Side-chain replacements in a nanobody directed at a bacterial tetratricopeptide repeat protein

A helical surface that mixes charged and nonpolar side chains poses a double problem, because a binder must cover the nonpolar groups while supplying partners for the polar groups it shields from water. The site considered here, on a bacterial tetratricopeptide repeat protein, was of this kind. All structures and binding effects described, however plausible, were computed and not measured.

Target sequence: MQEGQIGNAIELYRDILADSPRNVKARNNLGVLYDELGHPELALEQFEAAEGIDPQNIEVLTNYGSALAVLARYGEAEQLLLRALAIEPDSVVARASVGILNFRRGAYAAAELELRWVCEQDRESARAFYYHGETLNRLGRFDEALVALERATVLEPKNSRAFYTLGHLYDRKHMIEEATLMYRQARNYSENKPHPNELTRGEVRGY

Starting nanobody: DVQLVESGGGLVQPGGSLRLSCAASESIANINMIAWYRQGPGEQRELVAVIFNDGNPKYADSVKGRFTISRDNAKNMVYLLMSNLRPEDTAVYYCNRLSLTPWGQGTQVTVSS

Numbering was sequential along each chain and followed no antibody scheme. In the starting design, binder N32 and M33 in CDR1 made backbone hydrogen bonds to target E150, which also formed a salt bridge with binder R97 in CDR3. CDR2 lay against target F163, L181 and Q185, and the framework reached target E177 and E178. Each round applied several replacements to the working design, the best obtained up to that point.

In round 1, the binder carrying N30->R/M33->L/L98->R was predicted to attach far less firmly, and its pose changed. The hydrogen bonds from binder positions 30, 33 and 98 to target R151, E150 and Y170, respectively, were lost, and binder R98 bonded instead to target T153 and the E150 backbone. These new bonds apparently did not compensate, and the starting design was kept.

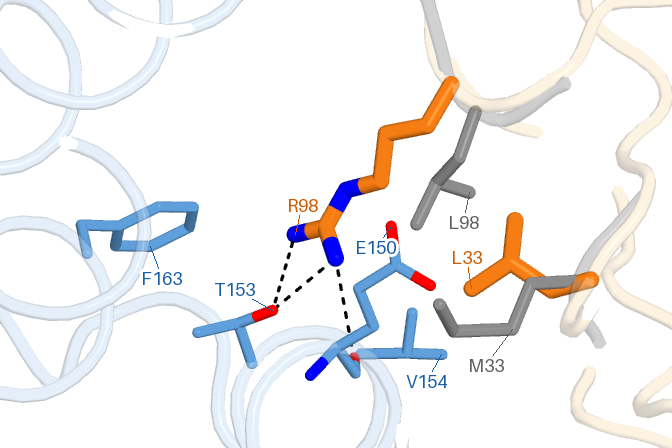
L98->R and M33->L near target E150, T153, V154 and F163, with the old binder laid onto the new pose, old side chains in gray, new ones in orange and target residues in blue. Each close-up shows one of several predicted models, with close polar atoms joined by dashes; the description keeps to bonds found in a majority of the models.

In round 2, the computed annotation for D54->Q/N56->S/K58->R was roughly affinity-neutral. Binder R58 kept the lysine's contact with target L181 and added a hydrogen bond to Q185. Binder Q54 reached target P157, while S56 of the binder had no lasting partner. This edge of CDR2 seemed tolerant, but the replacements were not retained.

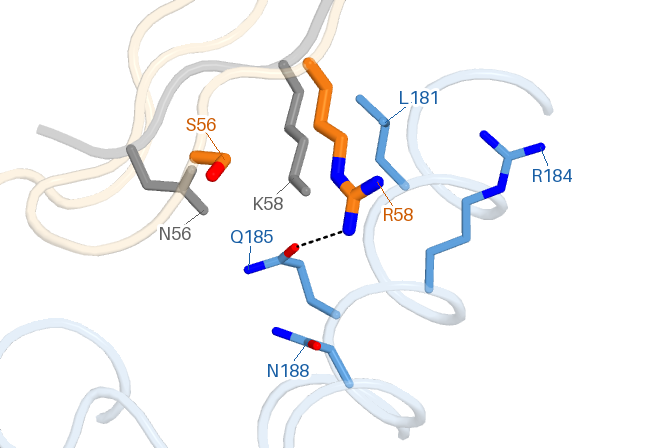
K58->R and N56->S with target L181, R184, Q185 and N188.

In round 3, M33->F/N53->R/P57->T rendered the binder far less potent in predicted binding. Binder F33 still touched target E150 and M182 but lacked the backbone bond to E150. Binder R53 bonded to the backbone of target V154, while binder N30 lost target R151 and binder K58 approached the like charge of target R184. Accommodating the arginine may have displaced neighboring contacts, although no replacement was tested alone.

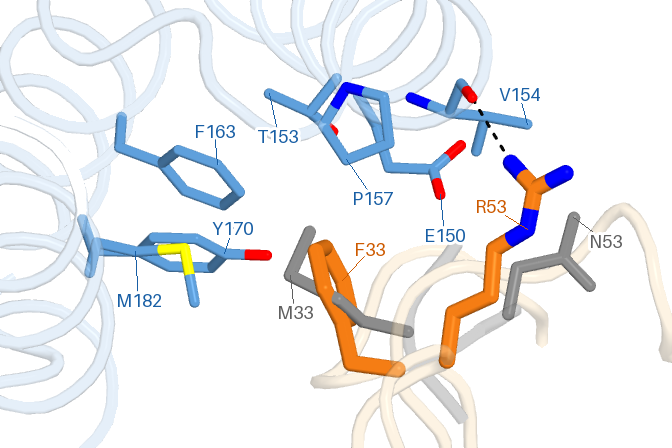
M33->F and N53->R with target E150, V154, F163 and M182.

With I31->F/M33->L/P57->T/S99->R, the round 4 binder was expected to attach much less firmly. No reliable pose emerged, so its contacts could not explain the result. Previously, binder M33 had rested on target E150 and M182, and binder S99 had hydrogen bonded to target E178, arrangements that a branched leucine and a long arginine might have disturbed.

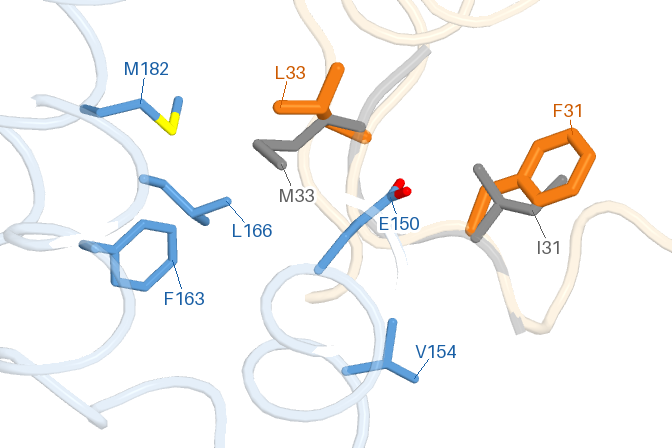
M33->L and I31->F, laid onto the earlier design's pose, near target E150, V154, F163, L166 and M182.

In round 5, N32->Y/F52->V/L98->F was predicted to be strongly affinity-reducing. The complex could not be modelled with confidence. Before the change, binder N32 had bonded to target T153, binder L98 had lain against target Y170, and binder F52 had covered target F163 and Q185. Rings may have crowded the first two sites while valine left the third underfilled.

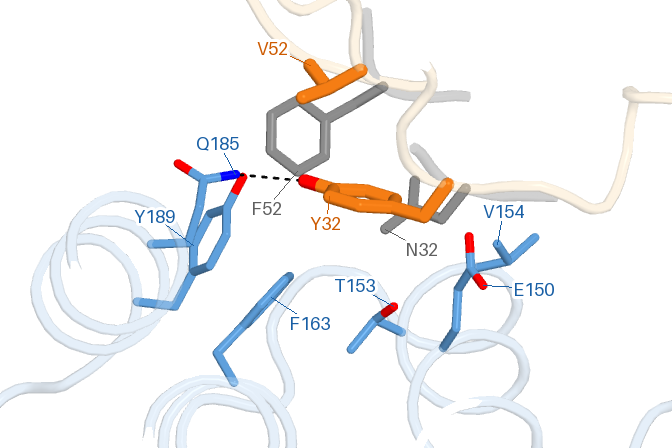
N32->Y and F52->V with target E150, T153, F163 and Q185.

In round 6, N30->R/M33->R/K58->L/L98->V made predicted binding far weaker, and the binder's placement was uncertain. Arginine at binder position 30 may have been repelled by target R151, the asparagine's former partner. The other arginine put a charge where methionine had met the nonpolar target M182. The starting sequence remained the working design.

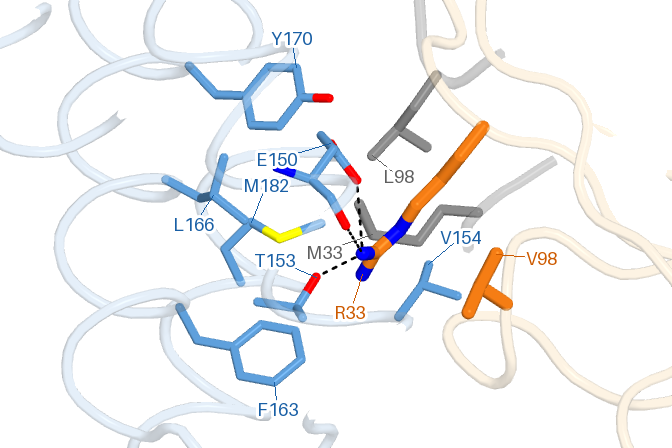
M33->R and L98->V with target E150, F163, L166, Y170 and M182.

Carrying N30->Y/M33->F/I34->M, the round 7 binder was predicted to attach more firmly, and it became the working design. Binder Y30 exchanged a hydrogen bond to target R151 for one to E124 and lay along R151 and L155. Binder F33 kept the backbone bond to target E150 and the contact with M182 while reaching F163 and L166, as would suit a ring filling a nonpolar recess. Binder M34 had no persistent target contact. The credit could not be divided, and the loss with F33 in round 3 suggested that its value depended on the accompanying replacements.

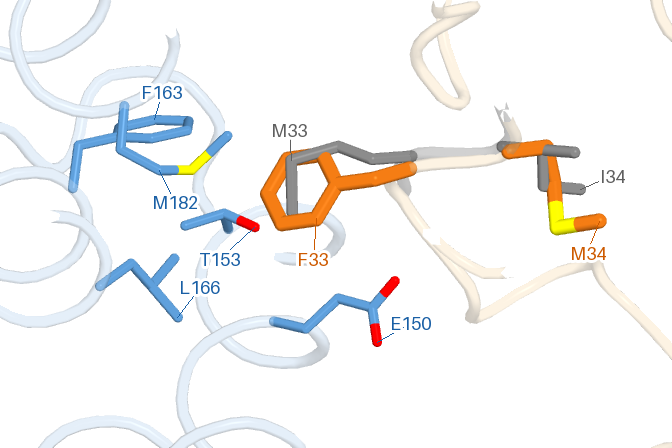
M33->F and I34->M with target E150, F163, L166 and M182.

The computed annotation for N32->V/F52->L/L98->F in round 8 was strongly affinity-reducing. No dependable complex was obtained. Valine could not reproduce the side-chain hydrogen bonding of binder N32, which had engaged target T153. Leucine at binder position 52 offered less surface for target F163, L181 and Q185, and binder F98 may have fitted poorly beside target Y170.

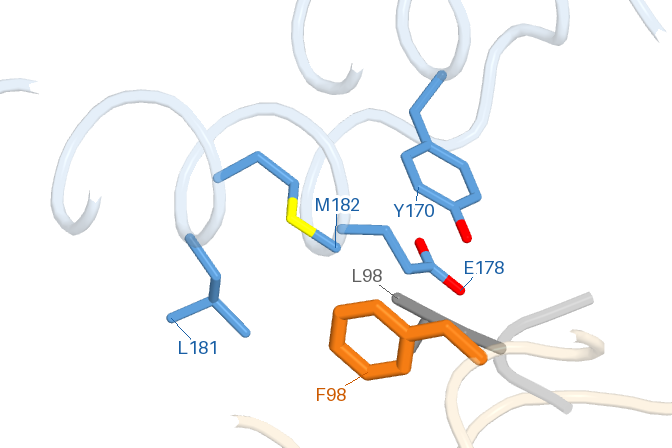
L98->F with target Y170, E178, L181 and M182.

In round 9, N32->S/V50->S/L98->I left the binder far less potent in modelled binding, with no well-defined pose. Serine may have been too short to bridge binder position 32 to target T153, and too polar to replace binder V50 against target L181. Isoleucine preserved the size of binder L98 but branched closer to the backbone that had bonded to target Y170.

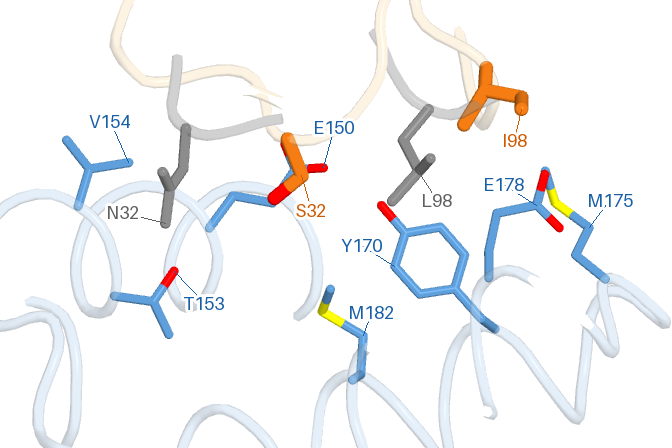
N32->S and L98->I with target E150, T153, Y170 and E178.

In round 10, the binder bearing I31->L/F33->L/V50->N/L100->F was expected to hold the target far less firmly. Its position was unresolved. Plausibly, leucine filled less of the space among target F163, L166 and M182 than binder F33 had, and asparagine was a poor partner for target L181. The contact of binder L100 with target L146 may also have suffered.

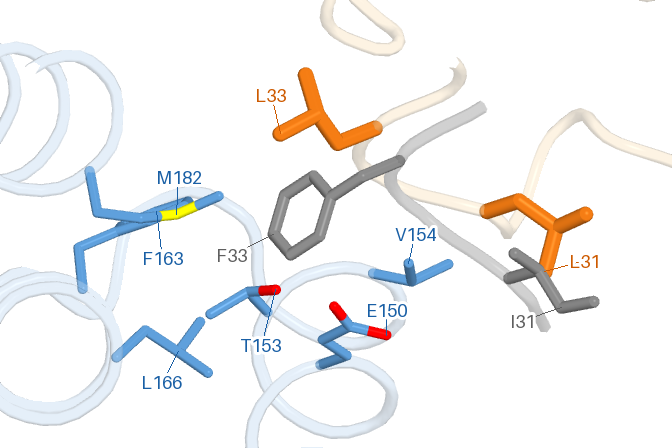
F33->L and I31->L with target E150, V154, F163, L166 and M182.

In round 11, F33->R/K58->S/L98->R was computed to be sharply affinity-reducing, and it gave no trustworthy pose. Binder F33 and L98 had contacted target E150 and E178, respectively, but also the rings of target F163 and Y170. Burying two charges there probably cost more than the nearby glutamates could repay. The round 7 design was kept.

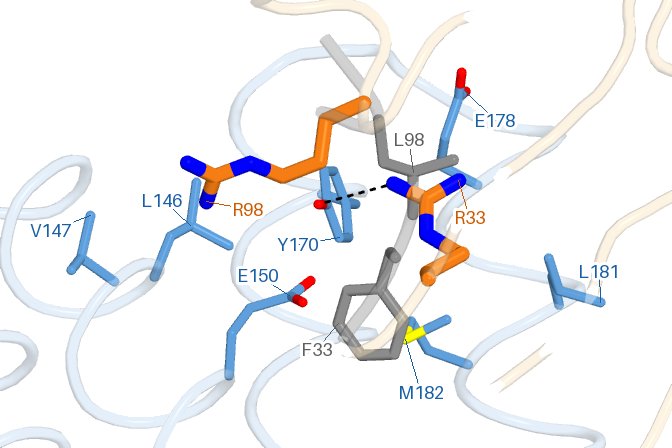
F33->R and L98->R with target E150, Y170, E178 and M182.

In round 12, A29->L/N56->S/K58->P/S99->G rendered the binder more potent in predicted binding, and all four replacements were carried forward. Binder G99 gave up the serine's hydrogen bond to target E178 and only grazed K173 and M175. Binder P58 lost target L181, and binder positions 29 and 56 stayed peripheral. Elsewhere, binder L47 shifted from target E177 to E178, and binder F52 traded target L181 for M182. The contacts did not readily explain the gain, although glycine may have let CDR3 settle with less strain.

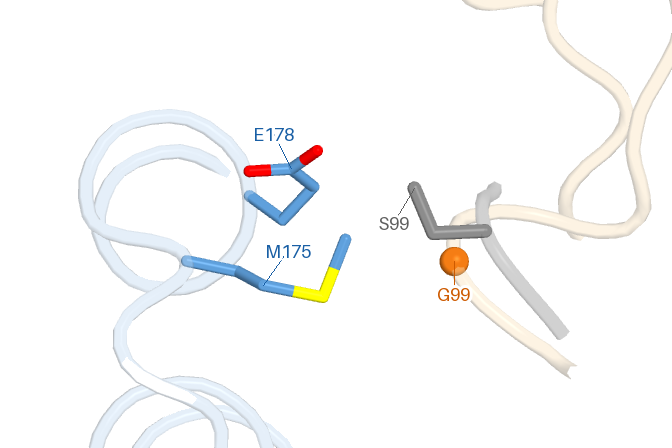
S99->G with target M175 and E178.

Carrying L29->F/N32->H/N53->H/G99->A, the round 13 binder was predicted to attach far less firmly. Binder H32 nevertheless kept the bonds to target E150 and T153 and reached F163. Binder H53 stayed on target V154, which binder F29 only brushed, and binder A99 met target M175. Crowding was possible, but the contacts offered no clear cause for the loss.

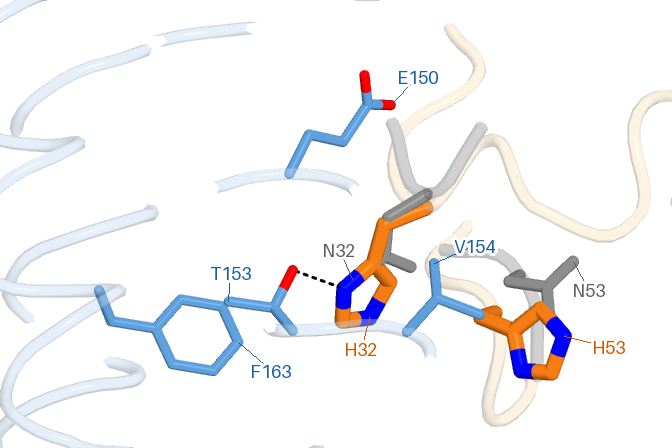
N32->H and N53->H with target E150, T153, V154 and F163.

In round 14, the predicted annotation for N53->A/P58->V/T101->D was affinity-enhancing, and this variant became the working design. Binder A53 kept the contact with target V154, where a methyl group plausibly suited the valine better than an amide had. Binder V58 and F52 both regained target L181, although the phenylalanine left target M182. Binder D101 lost the threonine's marginal contact with target D143 and found no regular partner. Better nonpolar matching was a reasonable reading of the combined gain.

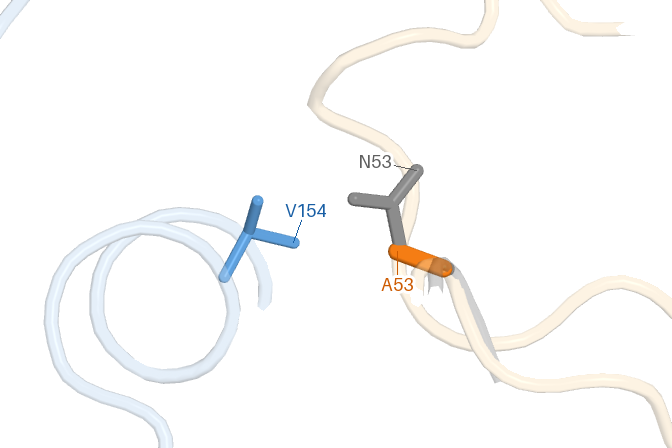
N53->A with target V154.

In round 15, Y30->R/G99->R/L100->F made the binder much less potent in computed binding. Binder R30 formed a salt bridge with target E124 but sat near the like charges of R123 and R151 and lost the tyrosine's contacts with V154 and L155. Binder R99 paired with target E150 and took over V147 from binder R97, while binder F100 left target L146 for D143 and K173. Repulsion and lost nonpolar packing apparently outweighed the new salt bridges.

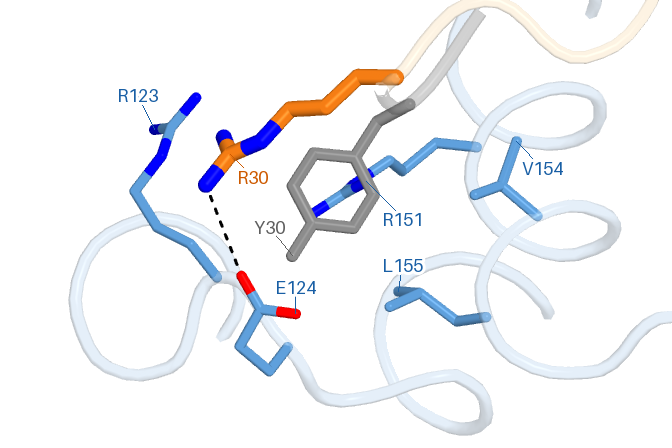
Y30->R with target R123, E124, R151, V154 and L155.

With I31->F/A53->R/G99->M, the round 16 binder was expected to attach far less firmly. Binder F31 remained marginal, binder R53 stayed against target V154, and binder M99 gained target M175. However, binder Y30 no longer lay against target E124 and L155, and binder R97 lost target V147, suggesting that the added bulk disturbed contacts elsewhere.

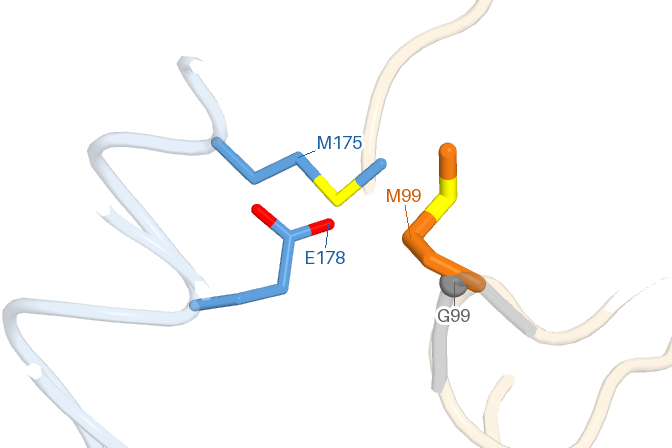
G99->M with target M175 and E178.

The best design overall was that of round 14, which was predicted to bind far better than the start and had a confidently modelled interface. It differed from the start by A29->L/N30->Y/M33->F/I34->M/N53->A/N56->S/K58->V/S99->G/T101->D.

Final sequence: DVQLVESGGGLVQPGGSLRLSCAASESILYINFMAWYRQGPGEQRELVAVIFADGSPVYADSVKGRFTISRDNAKNMVYLLMSNLRPEDTAVYYCNRLGLDPWGQGTQVTVSS

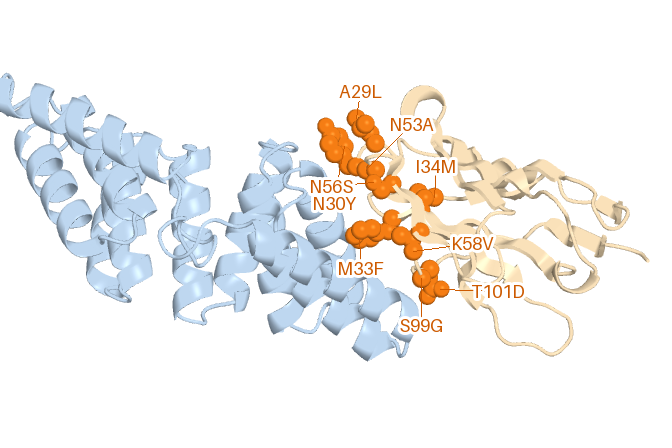
The final complex, with the target in pale blue, the binder in pale orange and side chains that differ from the start as orange spheres.

Although replacements were only ever tested in groups, the predictions favored aromatic side chains at two CDR1 positions: Y30 across target E124, R151 and L155, and F33 among target F163, L166 and M182. They favored keeping the polar links from binder N32 and R97 to target E150 and from binder Y37 to target E178, along with binder L98 on target Y170 and binder L100 on target L146. Nonpolar binder residues V50, F52 and V58 suited the region around target L181, while small residues did best at binder positions 53 and 99. Every variant that replaced binder N32 or L98, or put arginine at binder position 30, 33, 53, 98 or 99, was predicted to bind far more weakly. Despite the site's glutamates, the predictions favored close nonpolar fit around the existing hydrogen bonds over added positive charge.